The target was a WxL domain-containing protein, possibly just one domain of the full chain. Its sequence: MHDNIEKSKAGDTLAVALSRASGAGGSASAGGVYTTECVGPDGKIKWSASSHNLVVNQGLQDMNAKYFTGTTYTATWFLGLYGAAASNNPVAGDTAATHAGFTEIVPYSNATRPACTFGTPTTADPSVATNSASPAAFNINATATVGGAFLISNNTKSGTTGVLFSASDFASPGDRTVASGDTLNVTYTFSLDAA

The site lay entirely on loops, and facing it was a 91-residue minibinder with two helices joined by a loop. The starting binder: SKMSEEERKKEMKKIKKEIKKMEKAYKKKEEERAKVAKKLKKLLKENGYDEDNFTDEMKELQAQMKAMEAELQAMQLDSQKAHEELEKVAA

Predicted complex (target, then binder):
Amino acid sequence: MHDNIEKSKAGDTLAVALSRASGAGGSASAGGVYTTECVGPDGKIKWSASSHNLVVNQGLQDMNAKYFTGTTYTATWFLGLYGAAASNNPVAGDTAATHAGFTEIVPYSNATRPACTFGTPTTADPSVATNSASPAAFNINATATVGGAFLISNNTKSGTTGVLFSASDFASPGDRTVASGDTLNVTYTFSLDAA
Amino acid sequence: SKMSEEERKKEMKKIKKEIKKMEKAYKKKEEERAKVAKKLKKLLKENGYDEDNFTDEMKELQAQMKAMEAELQAMQLDSQKAHEELEKVAA
């Protein structure tokens, strides 16, 4: 835990915020990064953001349950957006049913929350899963302030069912504005690192 | 469009003013939600996150949160419709 990460102040070093336990080996660390790109109707990038996620308690429990307890599982993950950081900051206890930390916003015309389609995880340490080969695209149809993104197992916009896996405020300078005609491209990259 | 340029500019200005009013109303409601969320967050920290074990106060705050979220969703829908109208007039 005490190695190097504490000293980094740059936003891009959040990807290296995966930390090792300071005790005996054998524990794993989990973390992820949301990368967001807003493309205007002229095809030009208006802004980008990257942020370290919070894997919420529901997500942690769900991973253990699905992998270790024999629950039948087909991966179906979707990305959503939430509003301005002044009112929206995810907390570890947030769930799909009750997410006191944030309010979902749906300023997009997609019929559902866009799918997060993970590619094959890498085979080394860390093992990395990402949808970067085909980012989730939100077709923006209203002006809104976006404070961050989340990963959930149900695709119903504003719905409260499924498993909330993680959420993340955008890193400094924080909130971003979207406008009708923008496309917001969101990539989630999740890493498991052996201690 | 069958509208004159002056009629179109007037209508666009009216719709933009309505959108700005909607954005202000949304921000105010979101701040109200955040106050209720702060209370629930404290109780979650004290009592845990398992909904089967929520106190009556936590269940009431959860219900208030869901009602406010439904209202915020309705406001977002109205904003989307106003933006669609603005695009039609601008075309």
């Amino acid at each position: 835990m005490h190695d190097n990460i504490e000293k980094s102040k740059a936003g891009d070093t959040l990807a290296v915020a995966l930390s090792r336990a300071s005790g005996a080996g054998g524990s794993a660390s989990a973390g992820g990064v949301y990368t967001t790109e807003c493309v205007g109707p002229d095809g030009k990038i208006k802004w980008s953001a990257s942020s370290h996620n919070l894997v919420v308690n529901q997500g942690l429990q769900d991973m253990n349950a699905k992998y270790f307890t024999g629950t039948t599982y087909t991966a179906t993950w979707f990305l959503g957006l939430y509003g301005a950081a002044a009112s929206n900051n995810p907390v570890a206890g947030d769930t799909a049913a009750t997410h006191a930390g944030f309010t979902e916003i749906v300023p997009y015309s997609n019929a559902t929350r866009p799918a997060c389609t993970f590619g094959t995880p890498t085979t080394a340490d860390p093992s990395v899963a990402t949808n970067s080969a085909s980012p989730a695209a939100f077709n923006i149809n209203a002006t809104a302030t976006v404070g961050g993104a989340f990963l959930i197992s149900n695709n119903t916009k504003s719905g409260t069912t499924g498993v909330l896996f993680s959420a993340s405020d955008f890193a400094s300078p924080g909130d971003r504005t979207v406008a009708s005609g923008d496309t917001l491209n969101v990539t989630y990259t999740f890493s498991l690192d052996a201690a | 469009s069958k509208m004159s340029e002056e009629e179109r500019k007037k209508e666009m200005k009216k719709i933009k003013k309505e959108i700005k009013k909607m954005e202000k109303a949304y921000k105010k409601k979101e701040e109200e939600r955040a106050k209720v969320a702060k209370k629930l967050k404290k109780l979650l920290k004290e009592n845990g996150y398992d909904e089967d074990n929520f106190t009556d106060e936590m269940k009431e705050l959860q219900a208030q949160m869901k009602a406010m979220e439904a209202e915020l969703q309705a406001m977002q829908l109205d904003s989307q419709k106003a933006h669609e109208e603005l695009e039609k007039v601008a075309a």

All structures and binding outcomes here were computed, and none was measured. Binder helix 1 ran past target S87, N88 and the stretch from H99 to T103, while the connecting loop sat near target G93 and T98. Helix 2 followed target T98 to V106 and also reached N141 to T143, S158 and S180. Each mutant was made from the best design so far, called the template, and compared with it.

The first mutation was A to G at position 34, where the helix 1 alanine rested against target S87. The mutant came out far ahead in the prediction and became the template. G34 only grazed S87. Binder Q80 gained a hydrogen bond to the target Y108 backbone, while binder Q62 lost its bond and packing with target T98, and binder H83 lost a hydrogen bond to target T143. Glycine usually destabilizes helices, but removing the methyl group may have let the binder settle better against the loops.

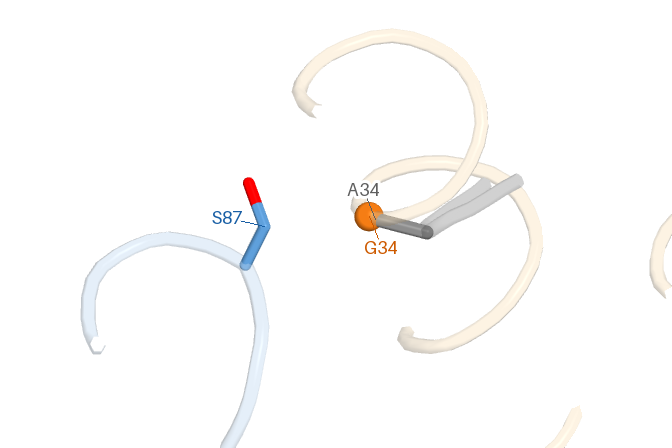
A to G at position 34 beside target S87, with the old side chain gray, the new one orange and the target's residues blue. In every panel, a dashed line is a polar contact in that particular model; a bond that most other predictions lack is treated as absent in the text.

Next came L to M at position 72, in helix 2, where leucine just brushed target T103. Predicted affinity was higher, and the mutation was carried forward. M72 lay against T103, and binder E87 picked up a hydrogen bond to target S180, although binder R33 stopped packing against target F102. The longer, more flexible methionine probably reached the threonine more easily.

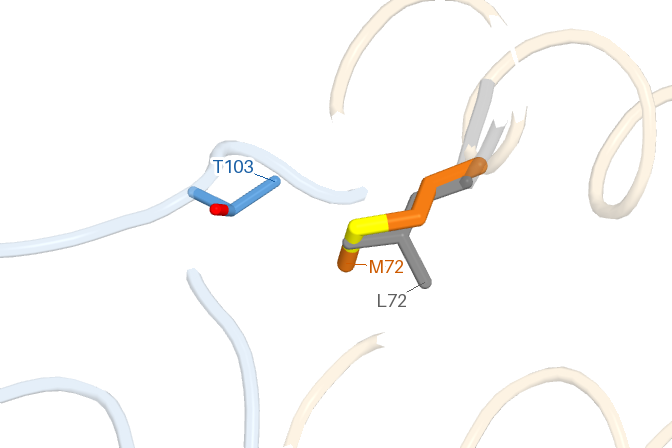
L to M at position 72, with target T103.

E to L at position 69 replaced a helix 2 glutamate that lightly touched target H99, F102 and T103 in the template. This mutant fell far behind in the prediction. L69 kept only a faint contact with T103, while binder E23 gained a hydrogen bond to target T143 and binder R33 again met target F102. The contacts did not explain so large a loss, though the missing charge may have mattered.

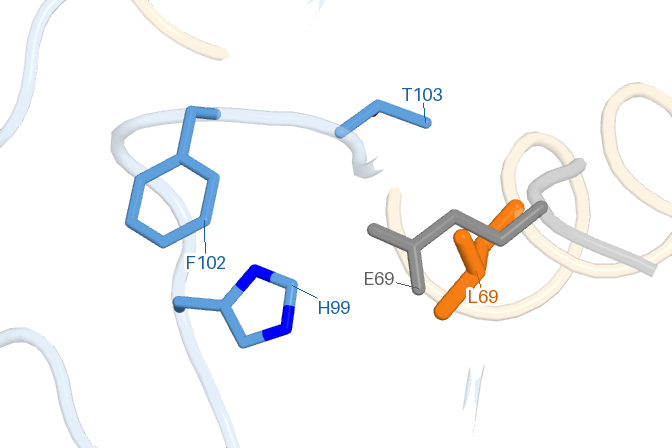
E to L at position 69, near target H99, F102 and T103.

Q to L at position 80 changed a helix 2 glutamine that hydrogen bonded to the backbone of target V106 and Y108, and both bonded to and leaned on target N141. Predicted affinity was much lower, and no reliable bound arrangement emerged. Leucine's side chain cannot form hydrogen bonds, so it probably left those polar groups without a partner.

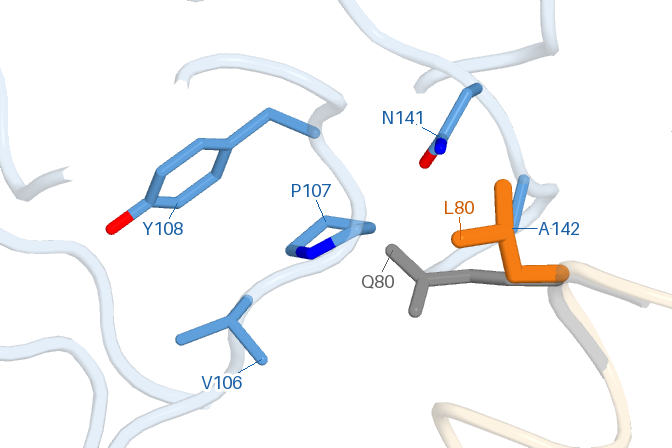
Q to L at position 80, laid onto the template's pose, with target V106, Y108 and N141.

A turn earlier in the helix, Q to L at position 76 replaced a side chain that bonded to the backbone of target E104 and V106 and rested on I105 between them. The prediction put the mutant far behind, with its placement uncertain. A glutamine amide can both donate and accept hydrogen bonds, which suits exposed loop backbone, and hydrophobic contact with I105 was apparently no substitute.

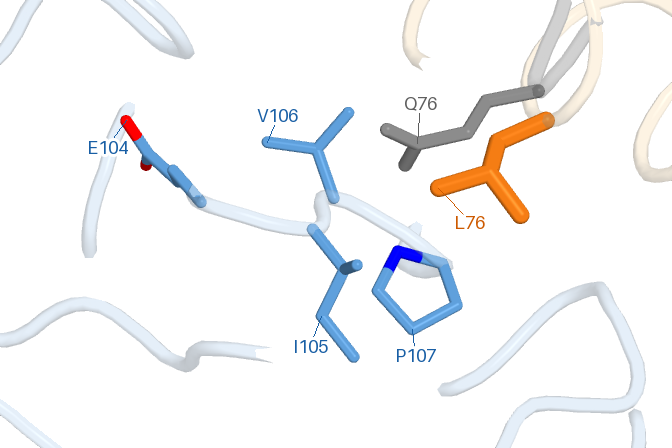
Q to L at position 76, overlaid on the template's pose, beside target E104 to P107.

Q to M at position 80 again exchanged the amide that engaged target V106, Y108 and N141. The result was much lower predicted affinity, without a trustworthy pose. Methionine is close to glutamine in length and flexibility, so this result and the leucine one together pointed to a need for hydrogen bonding.

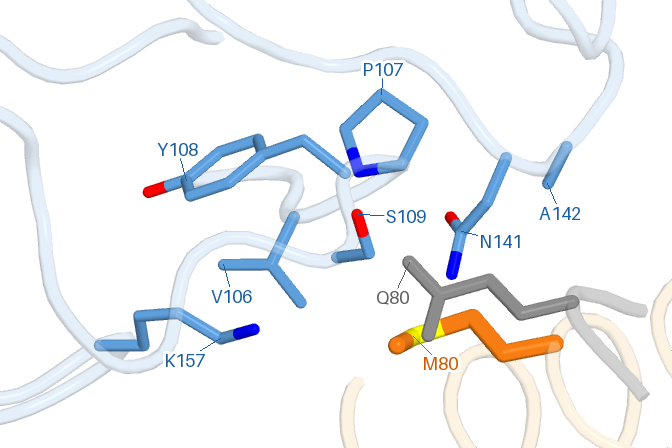
Q to M at position 80, among target residues including V106, Y108 and N141.

With Q to W at position 76, an indole took the place of the amide bonded to the target E104 and V106 backbone. The mutant came out far behind in the prediction and could not be placed with confidence. Tryptophan can donate a hydrogen bond, but it lacks glutamine's acceptor oxygen and may have been too bulky.

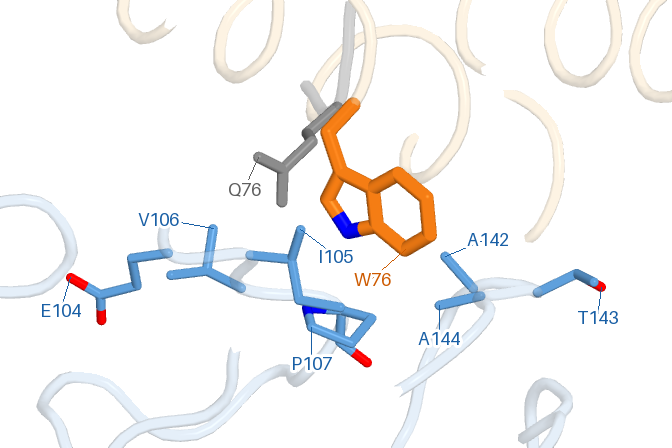
Q to W at position 76, with target E104 to P107 and A142 to A144.

In the binder's loop, Y to T at position 49 altered the residue lying against target G93. Predicted affinity was far lower. The modelled complex was too uncertain to show new contacts, but the short, branched threonine may have failed to reach G93 or changed the shape of the binder's loop.

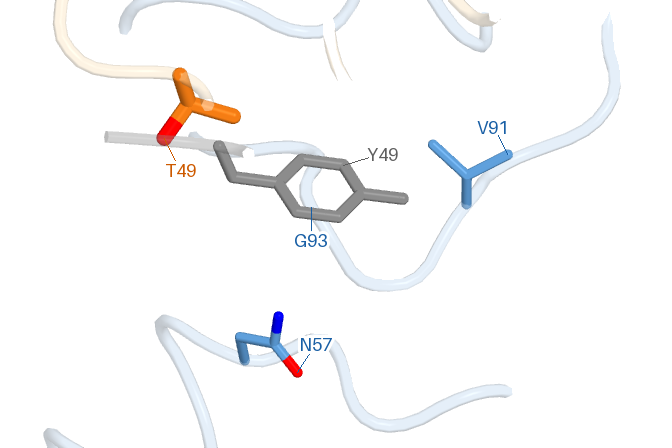
Y to T at position 49, with target N57, V91 and G93.

R to L at position 33 replaced a helix 1 arginine that hydrogen bonded to the backbone of target H99, A100 and F102, and bonded to and pressed against target T103. This mutant landed far behind in the prediction, with no dependable pose. Arginine offers hydrogen bond donors to several backbone carbonyls at once, and losing that network was the likely cause.

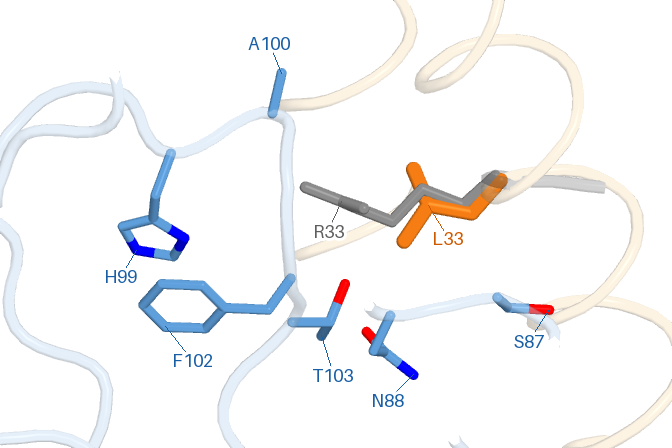
R to L at position 33, laid onto the template's pose, near target H99, A100, F102 and T103.

Further along helix 1, L to F at position 40 enlarged a side chain that sat against target A100. Predicted affinity was about unchanged, so the template kept leucine. F40 made the same contact, suggesting room for a ring but little extra surface for it to cover.

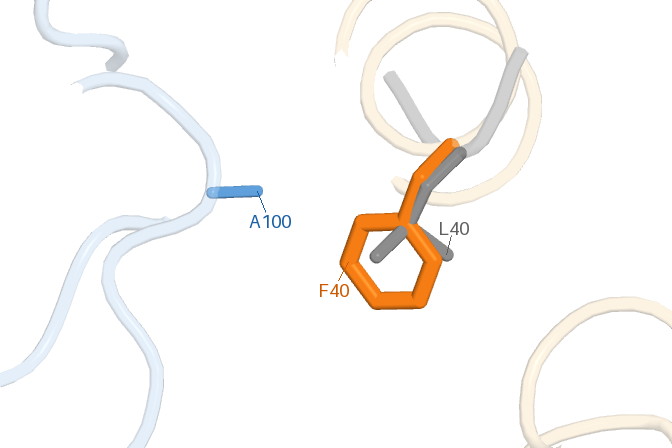
L to F at position 40, beside target A100.

Q to N at position 73 shortened a helix 2 residue that rested on target S158. The mutant came out behind in the prediction. N73 only skimmed target E104 and S158, and binder E87 lost its hydrogen bond to target S180. Keeping an amide seemed not to make up for looser packing.

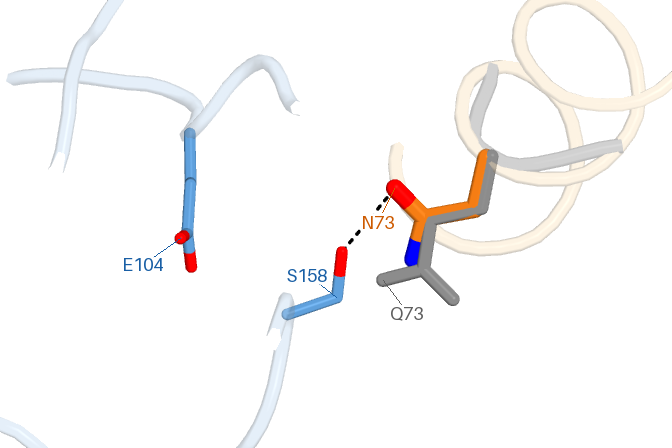
Q to N at position 73, with target E104 and S158.

Q to K at position 76 put a charged amine where glutamine met target I105 and the E104 and V106 backbone. Predicted affinity was much lower, and the binding geometry was unresolved. Lysine donates hydrogen bonds but cannot accept them, so, like leucine and tryptophan, it probably could not reproduce the amide's pairing with the backbone.

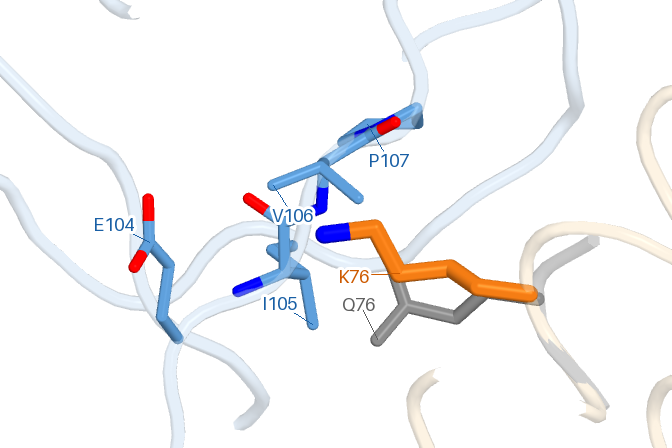
Q to K at position 76, superimposed on the template's pose, with target E104 to P107.

R to K at position 33 exchanged one positive residue for another where arginine bonded to target H99, A100, F102 and T103. The prediction left this mutant far behind and gave it no reliable placement. Charge alone appeared insufficient, perhaps because lysine's amine cannot span the partners that a broad, flat guanidinium group can.

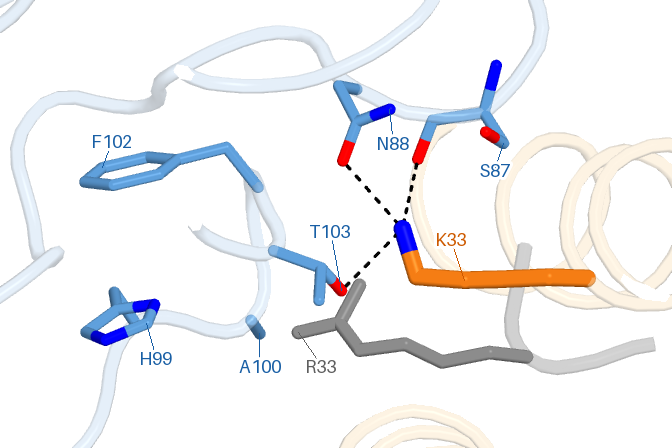
R to K at position 33, near target H99, A100, F102 and T103.

Late in helix 2, H to Y at position 83 changed a ring that lay against target A142 and T143 and hydrogen bonded to T143, including its backbone. Predicted affinity was far lower, with no pose certain enough to interpret. The larger tyrosine may have crowded the loop or held its polar group too far out.

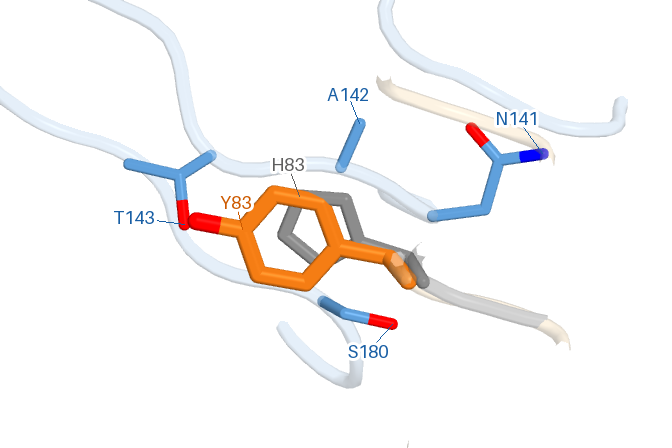
H to Y at position 83, laid onto the template's pose, with target N141 to T143 and S180.

Q to L at position 73 made the residue resting on target S158 nonpolar. The mutant came out ahead in the prediction and became the template. L73 stayed packed against S158, although hydrogen bonds from binder Q80 to the target Y108 backbone and from binder E87 to target S180 disappeared. Together with the asparagine result, this suggested that close packing mattered more here than an amide.

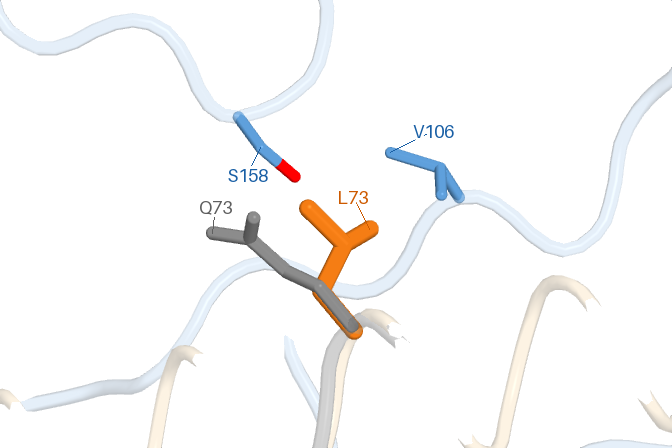
Q to L at position 73, beside target V106 and S158.

Y to Q at position 49 replaced the aromatic ring lying on target G93. The mutant was roughly level in the prediction, and tyrosine stayed. Q49 also lay against G93, so the ring seemed dispensable, with glutamine perhaps supplying reach or flexibility that threonine lacked.

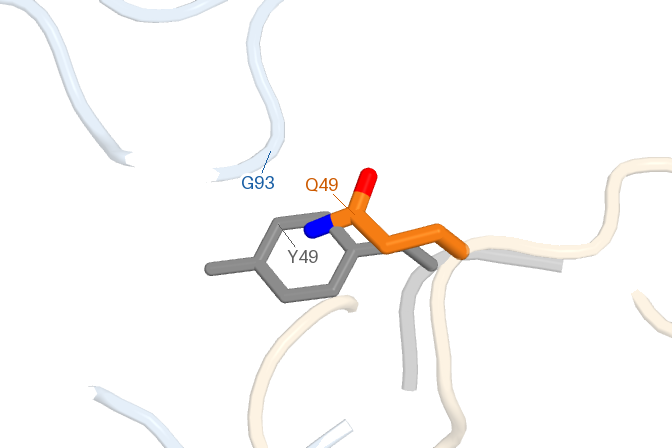
Y to Q at position 49, with target G93.

Q to R at position 62 lengthened a helix 2 residue that only grazed target T98 in the template. Predicted affinity hardly moved, and the mutation was not kept. R62 packed against T98 and binder K66 bonded to the target A97 backbone, but hydrogen bonds were lost between the binder E30 backbone and target S87, and between binder K41 and the target N89 backbone. The gains and losses may have cancelled.

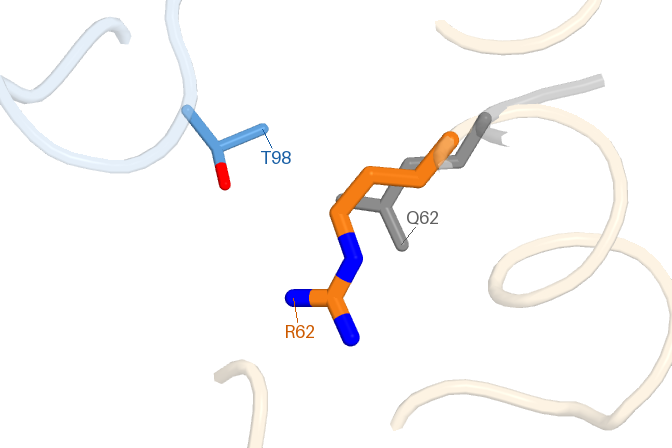
Q to R at position 62, beside target T98.

S to D at position 79 added a negative charge to helix 2, where serine lightly touched target A142. The prediction was essentially a tie, leaving serine in the template. D79 merely brushed target A142 and T143, so the position was probably too peripheral for this change to matter.

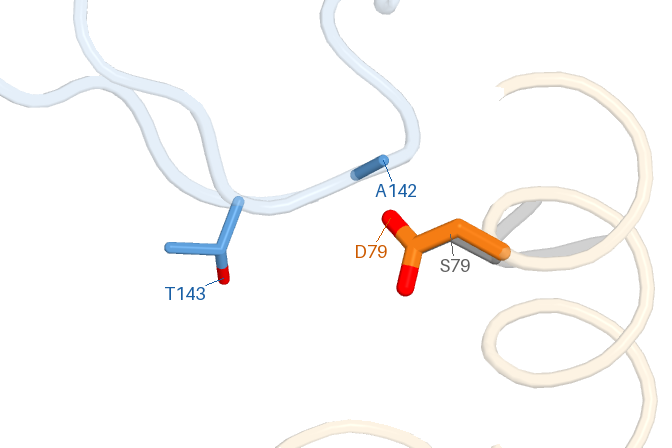
S to D at position 79, with target A142 and T143.

The best design combined A to G at position 34, L to M at position 72 and Q to L at position 73. It had a confidently modelled interface and much higher predicted affinity than the start. Its sequence: SKMSEEERKKEMKKIKKEIKKMEKAYKKKEEERGKVAKKLKKLLKENGYDEDNFTDEMKELQAQMKAMEAEMLAMQLDSQKAHEELEKVAA

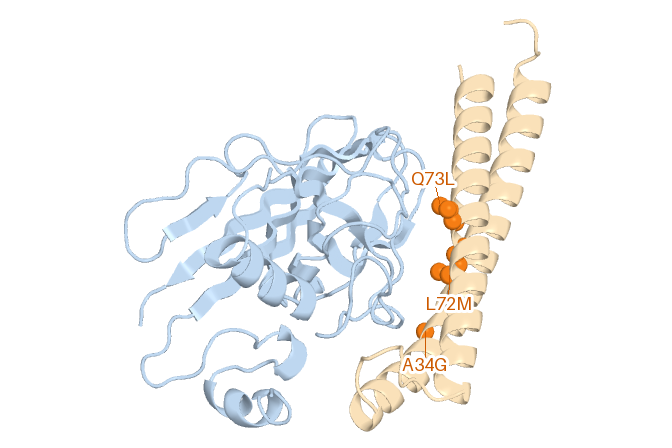
The whole final complex, with the target pale blue, the binder pale orange and the side chains that differ from the start as orange spheres.

Against this target, the predictions favored polar side chains matched to exposed loop backbone: binder R33 for target H99 to T103, binder Q76 and Q80 for target V106 and its surroundings, and binder H83 for target T143. They also favored glutamate over leucine at binder position 69, for unclear reasons. Around these anchors they preferred glycine at 34 beside target S87, methionine at 72 on target T103, leucine at 73 on target S158, and tyrosine or glutamine at 49 on target G93. The changes tried at 40, 62 and 79 made little difference. They disfavored threonine at 49, asparagine at 73 and every tested replacement of the backbone-binding residues, even those of similar size or charge.